Recognition of an Acinetobacter MarR family regulator by a helical minibinder

The binder covered a mostly helical surface of the target, a MarR family transcriptional regulator from Acinetobacter. Along this surface, hydrophobic side chains lay among glutamines, histidines and acidic residues. All structures and binding effects described here were predicted by computation, and none is an experimental finding.

Target sequence: MDTSLKFRSVILKFSRMLSDEINTLLLEHQLNYSLWQVLHYIQQHQPCTSTEIAEYLNISRPSIAKRIQPLLKLQAVSQHSEADRRVRILRLTDSGQQLVIHCMHKIDQLEQELLEQSSDTDIQLSIKLIHQLTQQLQHKKSGVHHEH

Starting binder sequence: SEDSKAKRMLRWIYRIIMIAMELMEYAEKRGNPRALRDIREAALEVLKDYEERVKKLKDPEIRSALKAFIAKMQDRVKKQ

The predicted pose of the binder on its target:
């Protein structure tokens, strides 16, 4: 086996390269992968709060605030405060809904092209493994003081 | 194989069209006919792109089956 092919190295390199490809696709919409992650979460879970997005993406509150500002400026999302609370409720705007469909289609086409030469078995096994590893890391965060 | 590619394409089409239909339902509940129309147009553009991609497939049986599926999705989007 080639000693340069460590699981960690392969996954991290692919993840960076995929993000770079997605950034290129999204540039014409004044988006990048980081902003897309927020927009896509809102599509899936709206109405939602900035706190919920920050937890999902595993980033700080200042970091999520920085990502939401460009989306507000693009008019892709709207933000409302509840009358009795300082909670910011986020939803897609009309243009945000169209943007999500367009961007998702471009990202889906990239993924289809990348997977064109791969078998369904390899694809399904890879997804299952990576998903299981992601869940293990998530459980470590939620139950770290209970693990023995 | 083109059969394996066709099954993946079918999954991708179904996923994005169901998302679009969910967003159209949301616009309808809000009483926003302009948003409903705009989302429908975006979904139909996606389906048109897949129609063009399907034309490039070599297997006529696979091509015909995907064309029929896309037509079905177009009808559902238009009727939403």
């Amino acid at each position: 086996m080639d000693t340069s092919l460590k699981f960690r190295s392969v996954i991290l390199k692919f993840s960076r390269m995929l993000s770079d490809e997605i950034n290129t696709l999204l540039l014409e919409h004044q988006l990048n992968y980081s902003l897309w992650q927020v927009l896509h979460y809102i599509q899936q879970h709206q109405p939602c709060t900035s706190t919920e997005i920050a937890e999902y993406l595993n980033i700080s509150r200042p970091s999520i605030a920085k990502r939401i500002q460009p989306l507000l400026k693009l008019q892709a999302v709207s933000q409302h405060s509840e009358a009795d609370r300082r909670v910011r409720i986020l939803r897609l705007t009309d243009s945000g809904q169209q943007l999500v469909i367009h961007c998702m289609h471009k990202i889906d086409q990239l993924e289809q092209e990348l997977l064109e030469q791969s078998s369904d078995t390899d694809i399904q096994l890879s997804i299952k493994l990576i998903h299981q590893l992601t869940q293990q890391l998530q459980h470590k965060k939620s139950g770290v003081h209970h693990e023995h | 194989s083109e059969d394996s590619k066709a099954k993946r394409m079918l999954r991708w089409i179904y996923r994005i069209i169901m998302i679009a239909m969910e967003l159209m339902e949301y616009a309808e509940k809000r009483g926003n006919p302009r948003a409903l129309r705009d989302i429908r147009e975006a979904a139909l553009e996606v389906l048109k792109d897949y129609e063009e991609r399907v034309k490039k497939l070599k297997d006529p049986e696979i091509r015909s089956a995907l064309k029929a599926f896309i037509a079905k999705m177009q009808d559902r989007v238009k009727k939403q």

The 80-residue binder presented its first two helices to the target, mainly between target residues D94 and I123. Each variant carried mutations in the binder and was compared with the reference, the best design up to that point.

(1) As far as predicted binding went, R8P+R15V was highly detrimental. In helix 1, R8 and R15 had formed salt bridges with target D120 and D108, respectively. The variant could not be placed reliably on the target. Losing both charges and putting proline into a helix were plausible, unseparated causes.

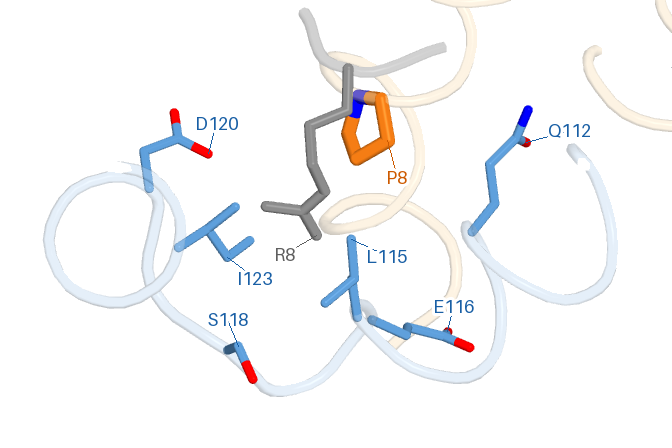
R8P near target L115, D120 and I123, with the variant overlaid on the earlier design's pose, the old side chain gray, the new one orange and target residues blue. Dashes in these pictures mark polar contacts in a single prediction; the discussion ignores those that don't recur across predictions.

(2) Bearing I16M+A20Y, the binder was predicted to bind far less strongly. In helix 1, I16 had rested against target I101, M104 and H105, while A20 only grazed I101. No dependable binding geometry emerged, so crowding by the tyrosine remained a conjecture.

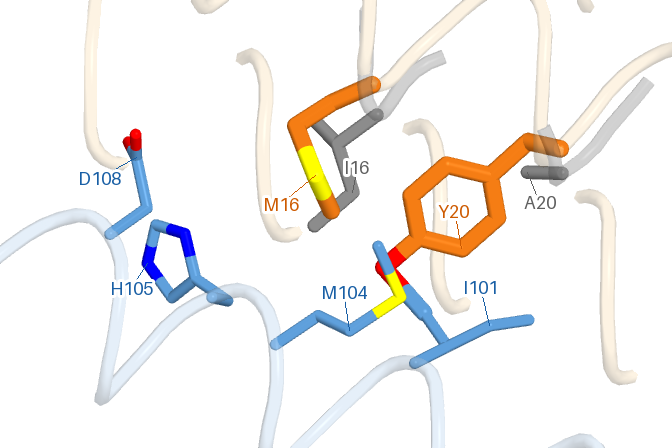
I16M+A20Y beside target I101, M104 and H105.

(3) The computed outcome of R8E+E45Y was a loss of binding, and the binder's placement was uncertain. E45, in helix 2, had scarcely reached target H102. Reversing the charge of R8 opposite target D120 seemed the likelier cause, although it was not tested alone.

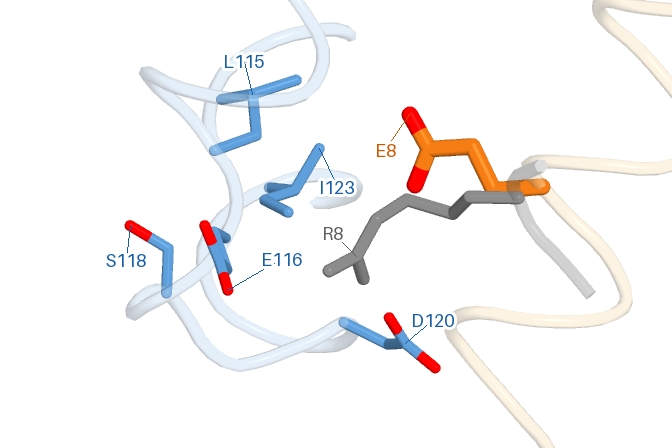
R8E near target E116, D120 and I123.

(4) For predicted binding, L23W was highly beneficial, and it entered the reference. In helix 1, L23 had touched target Q97 and I101. The tryptophan lay against target L92, D94 and Q97 and hydrogen-bonded to D94. Its broad ring probably covered this patch more fully, outweighing the loss of the salt bridge from binder R8.

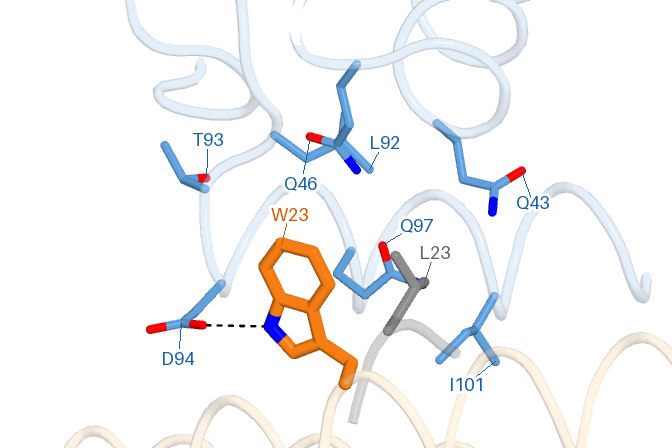
L23W among target L92, D94, Q97 and I101.

(5) With A35I+R53N, both in helix 2, the binder was expected to bind much more weakly. I35 touched target D94 as alanine had, and N53 replaced packing against target Q109 with a hydrogen bond. Binder N32 lost its hydrogen bond to D94, perhaps because a branched, nonpolar neighbor disturbed that polar site.

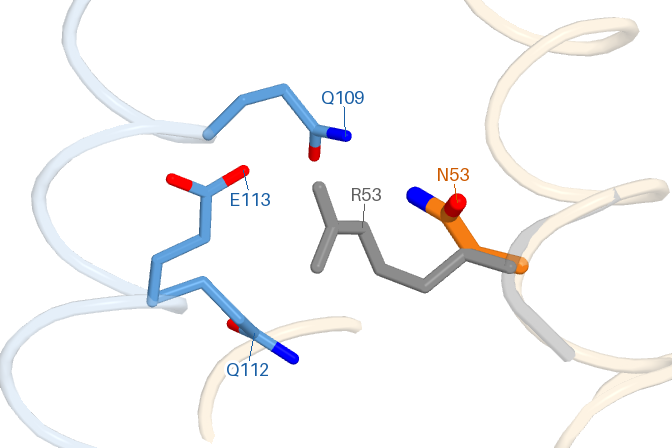
R53N near target Q109, Q112 and E113.

(6) The result of I16W+D38S was a large loss of predicted binding. I16 had contacted target M104 and H105, whereas D38, in helix 2, only brushed target Q98. The model found no convincing arrangement of the complex. Tryptophan may have been too bulky at position 16.

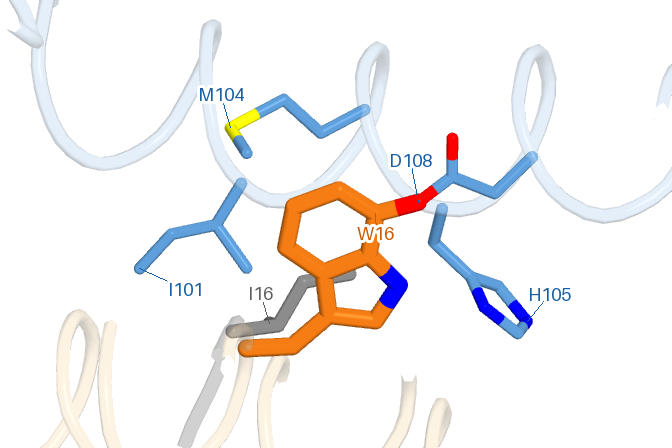
I16W beside target I101, M104 and H105.

(7) In terms of modelled binding, W23F+A35N was beneficial, and both mutations were carried forward. F23 gave up the hydrogen bond to target D94 but lay against target L92, Q97 and I101. Where A35 had merely touched D94, N35 hydrogen-bonded to D94, Q97 and Q98. An amide, which both donates and accepts hydrogen bonds, appeared well suited to this cluster. Binder R8 also regained its salt bridge.

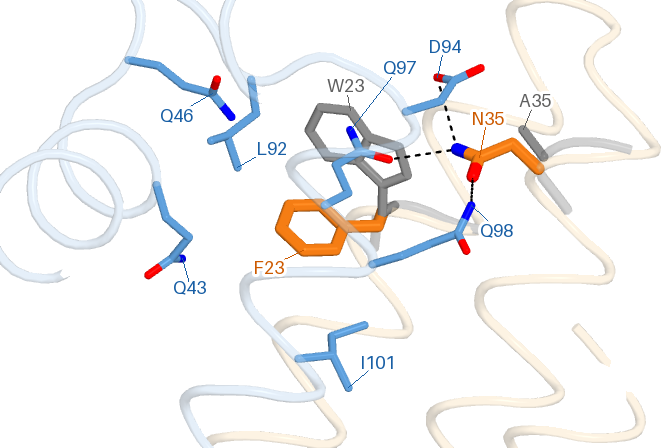
W23F+A35N among target L92, D94, Q97, Q98 and I101.

(8) Carrying I16E+F23W, the binder was predicted to bind far less strongly. E16 hydrogen-bonded to target H105 but left I101 and M104 and approached the like charge of D108. W23 added contacts with target Q43 and V100, while binder I39 lost its packing on target Q97, Q98 and I101. The two mutations together may have unsettled helix 2.

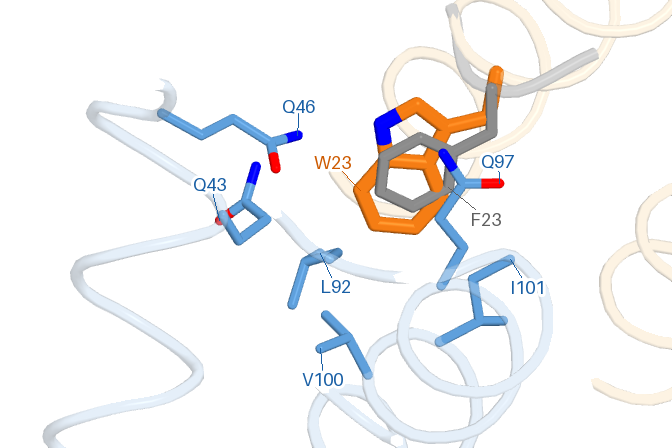
F23W among target Q43, L92, Q97, V100 and I101.

(9) The predicted outcome of I16E+D38K was no real change in binding, and the reference stood. E16 again hydrogen-bonded to target H105 close to D108, but this time retained contact with M104. K38 touched target Q98 as aspartate had. Glutamate was thus tolerated at position 16 in this pairing, possibly offset by the lysine or by new packing of binder A20 and A42 on target I101.

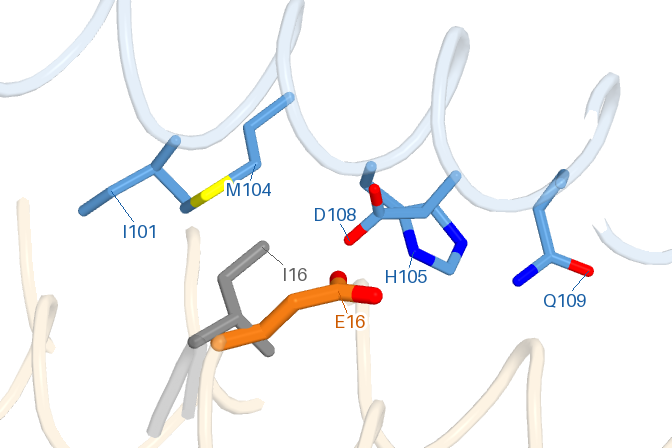
I16E near target M104, H105 and D108.

(10) As far as computed binding went, K5W+V46L was strongly detrimental. Near the start of helix 1, W5 touched target E116 but could not reproduce the lysine's salt bridge. In helix 2, L46 met target H105 as valine had. Either the missing charge pair or the larger residue at position 46 could have been responsible.

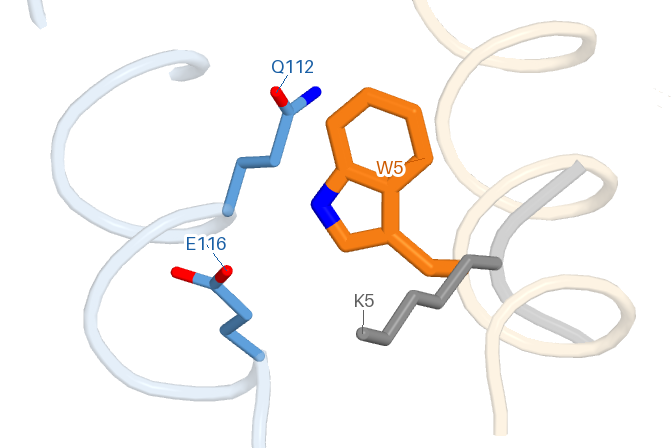
K5W near target Q112 and E116.

(11) Bearing N35H+V46F, the binder was expected to bind much less strongly. H35 kept hydrogen bonds to target Q97 and Q98 but lost the one to D94. F46 still met target H105, whereas binder Y50 no longer did. Either ring might have disturbed the fit of helix 2.

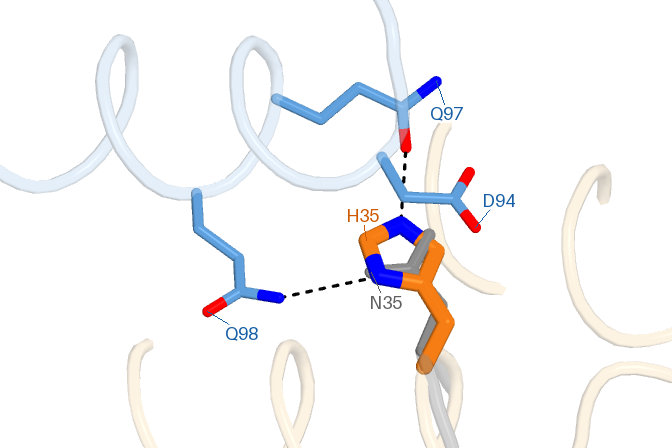
N35H beside target D94, Q97 and Q98.

(12) The outcome of R15Y was a steep fall in predicted binding. Tyrosine preserved the packing against target M104 but lost the salt bridge to D108. Since nothing else was mutated, this suggested that the arginine's charge supplied something that packing could not.

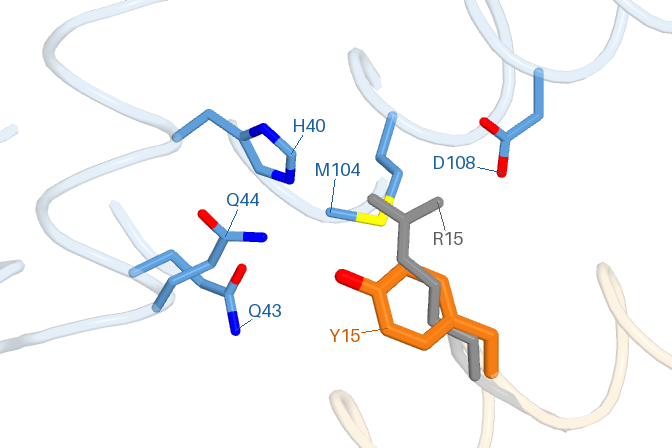
R15Y near target Q43, M104 and D108.

(13) For modelled binding, I16F+R53L was highly detrimental. F16 retained target I101 but lost M104 and H105. L53 hardly reached target Q112 and could not form the salt bridge that arginine made with E113 in this reference. Both positions lost contacts, so neither could be singled out.

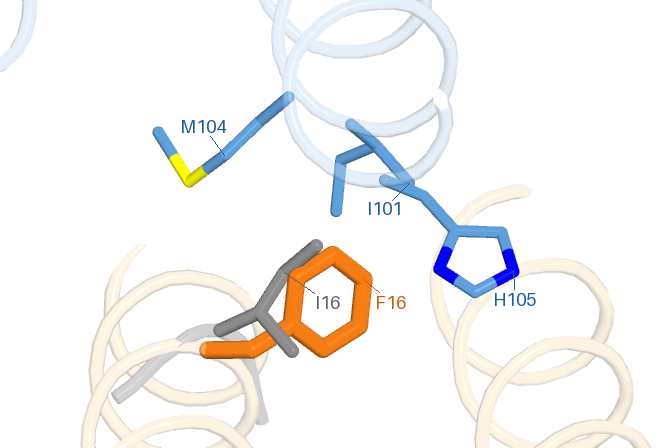
I16F beside target I101, M104 and H105.

(14) With F23W alone, the binder was predicted to bind with essentially unchanged strength, and F23 was kept. Tryptophan added contacts with target Q43 and V100, while binder R8, I16 and I19 each lost an interaction. The two rings thus seemed interchangeable here, implying that A35N supplied the gain in variant 7 and that F23W alone did not explain the loss in variant 8.

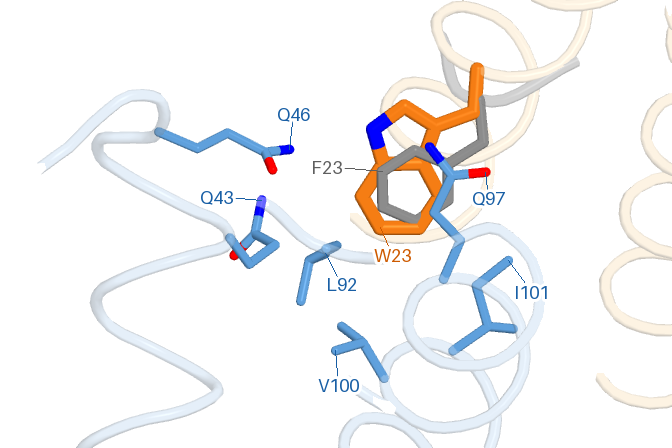
F23W among target Q43, L92, Q97, V100 and I101.

(15) The computed result of K5R was no appreciable change in binding, and K5 stayed. Arginine preserved the salt bridge to target E116 and added some packing against it. Either positive side chain apparently served.

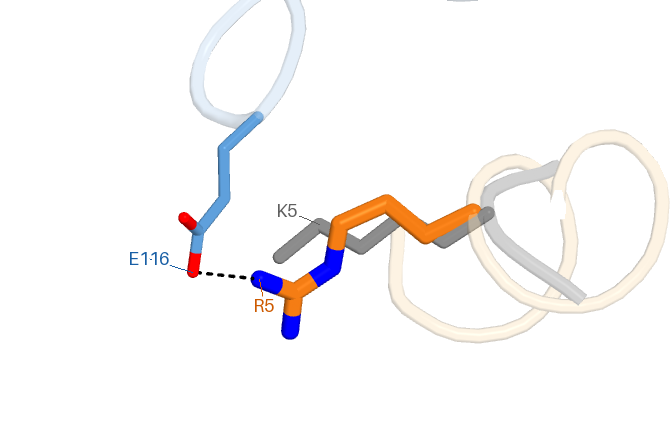
K5R beside target E116.

(16) As far as predicted binding went, F23T was very harmful. Threonine reached only target Q97, giving up L92 and I101. A short, polar side chain presumably left bare the hydrophobic surface that the ring had covered.

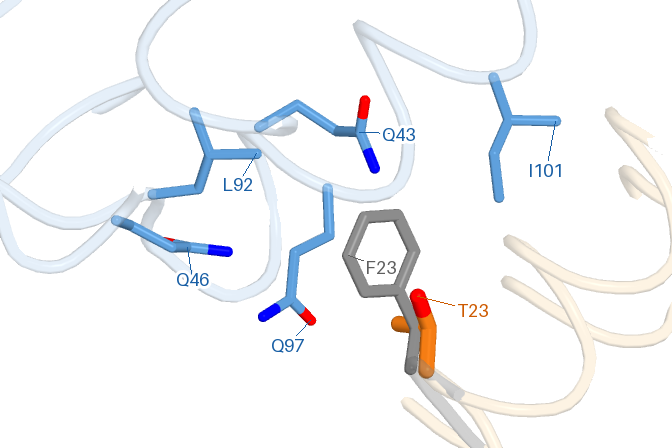
F23T near target L92, Q97 and I101.

(17) Bearing Y50L, the binder was predicted to bind far more weakly. In helix 2, leucine touched target H105 as tyrosine had, but binder W12 lost contact with target E111, and binder I16 with target I101. The ring may have supported neighboring packing, although new hydrogen bonds also appeared and the contacts did not clearly explain the loss.

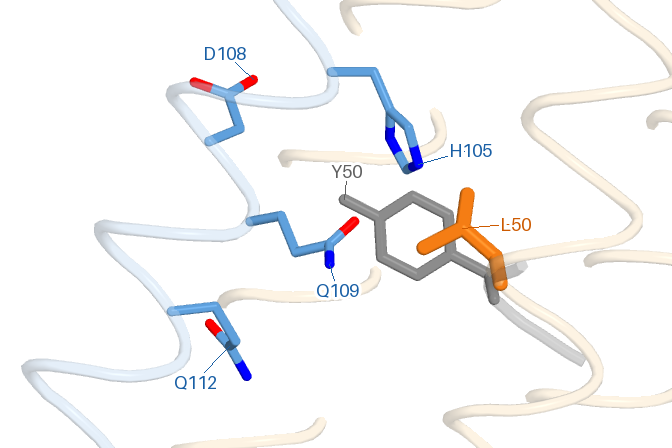
Y50L near target H105, Q109 and Q112.

The best design was variant 7, which differed from the start by L23F+A35N and was predicted to bind far more strongly, with a confidently modelled interface.

Final binder sequence: SEDSKAKRMLRWIYRIIMIAMEFMEYAEKRGNPRNLRDIREAALEVLKDYEERVKKLKDPEIRSALKAFIAKMQDRVKKQ

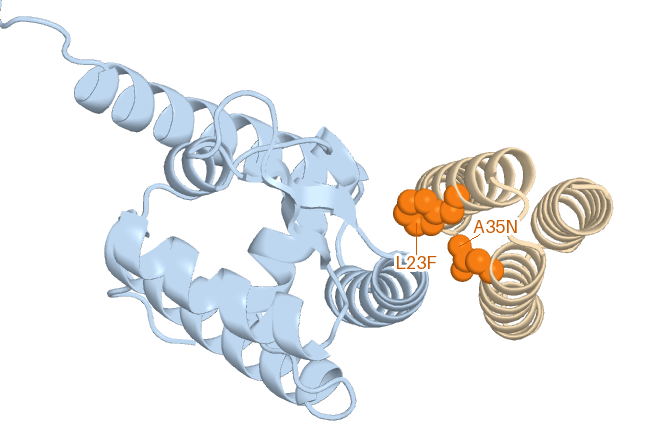
The whole final complex, with the target pale blue, the binder pale orange and the side chains that differ from the start as orange spheres.

Against this target, the predictions favored an aromatic ring, phenylalanine or tryptophan, at binder position 23 over target L92, Q97 and I101, and asparagine at position 35 among target D94, Q97 and Q98. They also favored positive side chains facing the target's acids: R15 at D108 most clearly, and, on evidence from paired mutations, lysine or arginine at position 5 for E116, R8 for D120 and R53 for E113. Around target H105, the preferred binder residues were Y50 and, less certainly, I16 and V46. Binder W12, I19 and I39 provided further packing but were never varied.

The clearest changes to avoid were a small polar residue at binder position 23, tyrosine at 15 and leucine at 50. Aromatic residues at position 16 and larger ones at 46 also accompanied predicted losses, though always alongside a second mutation.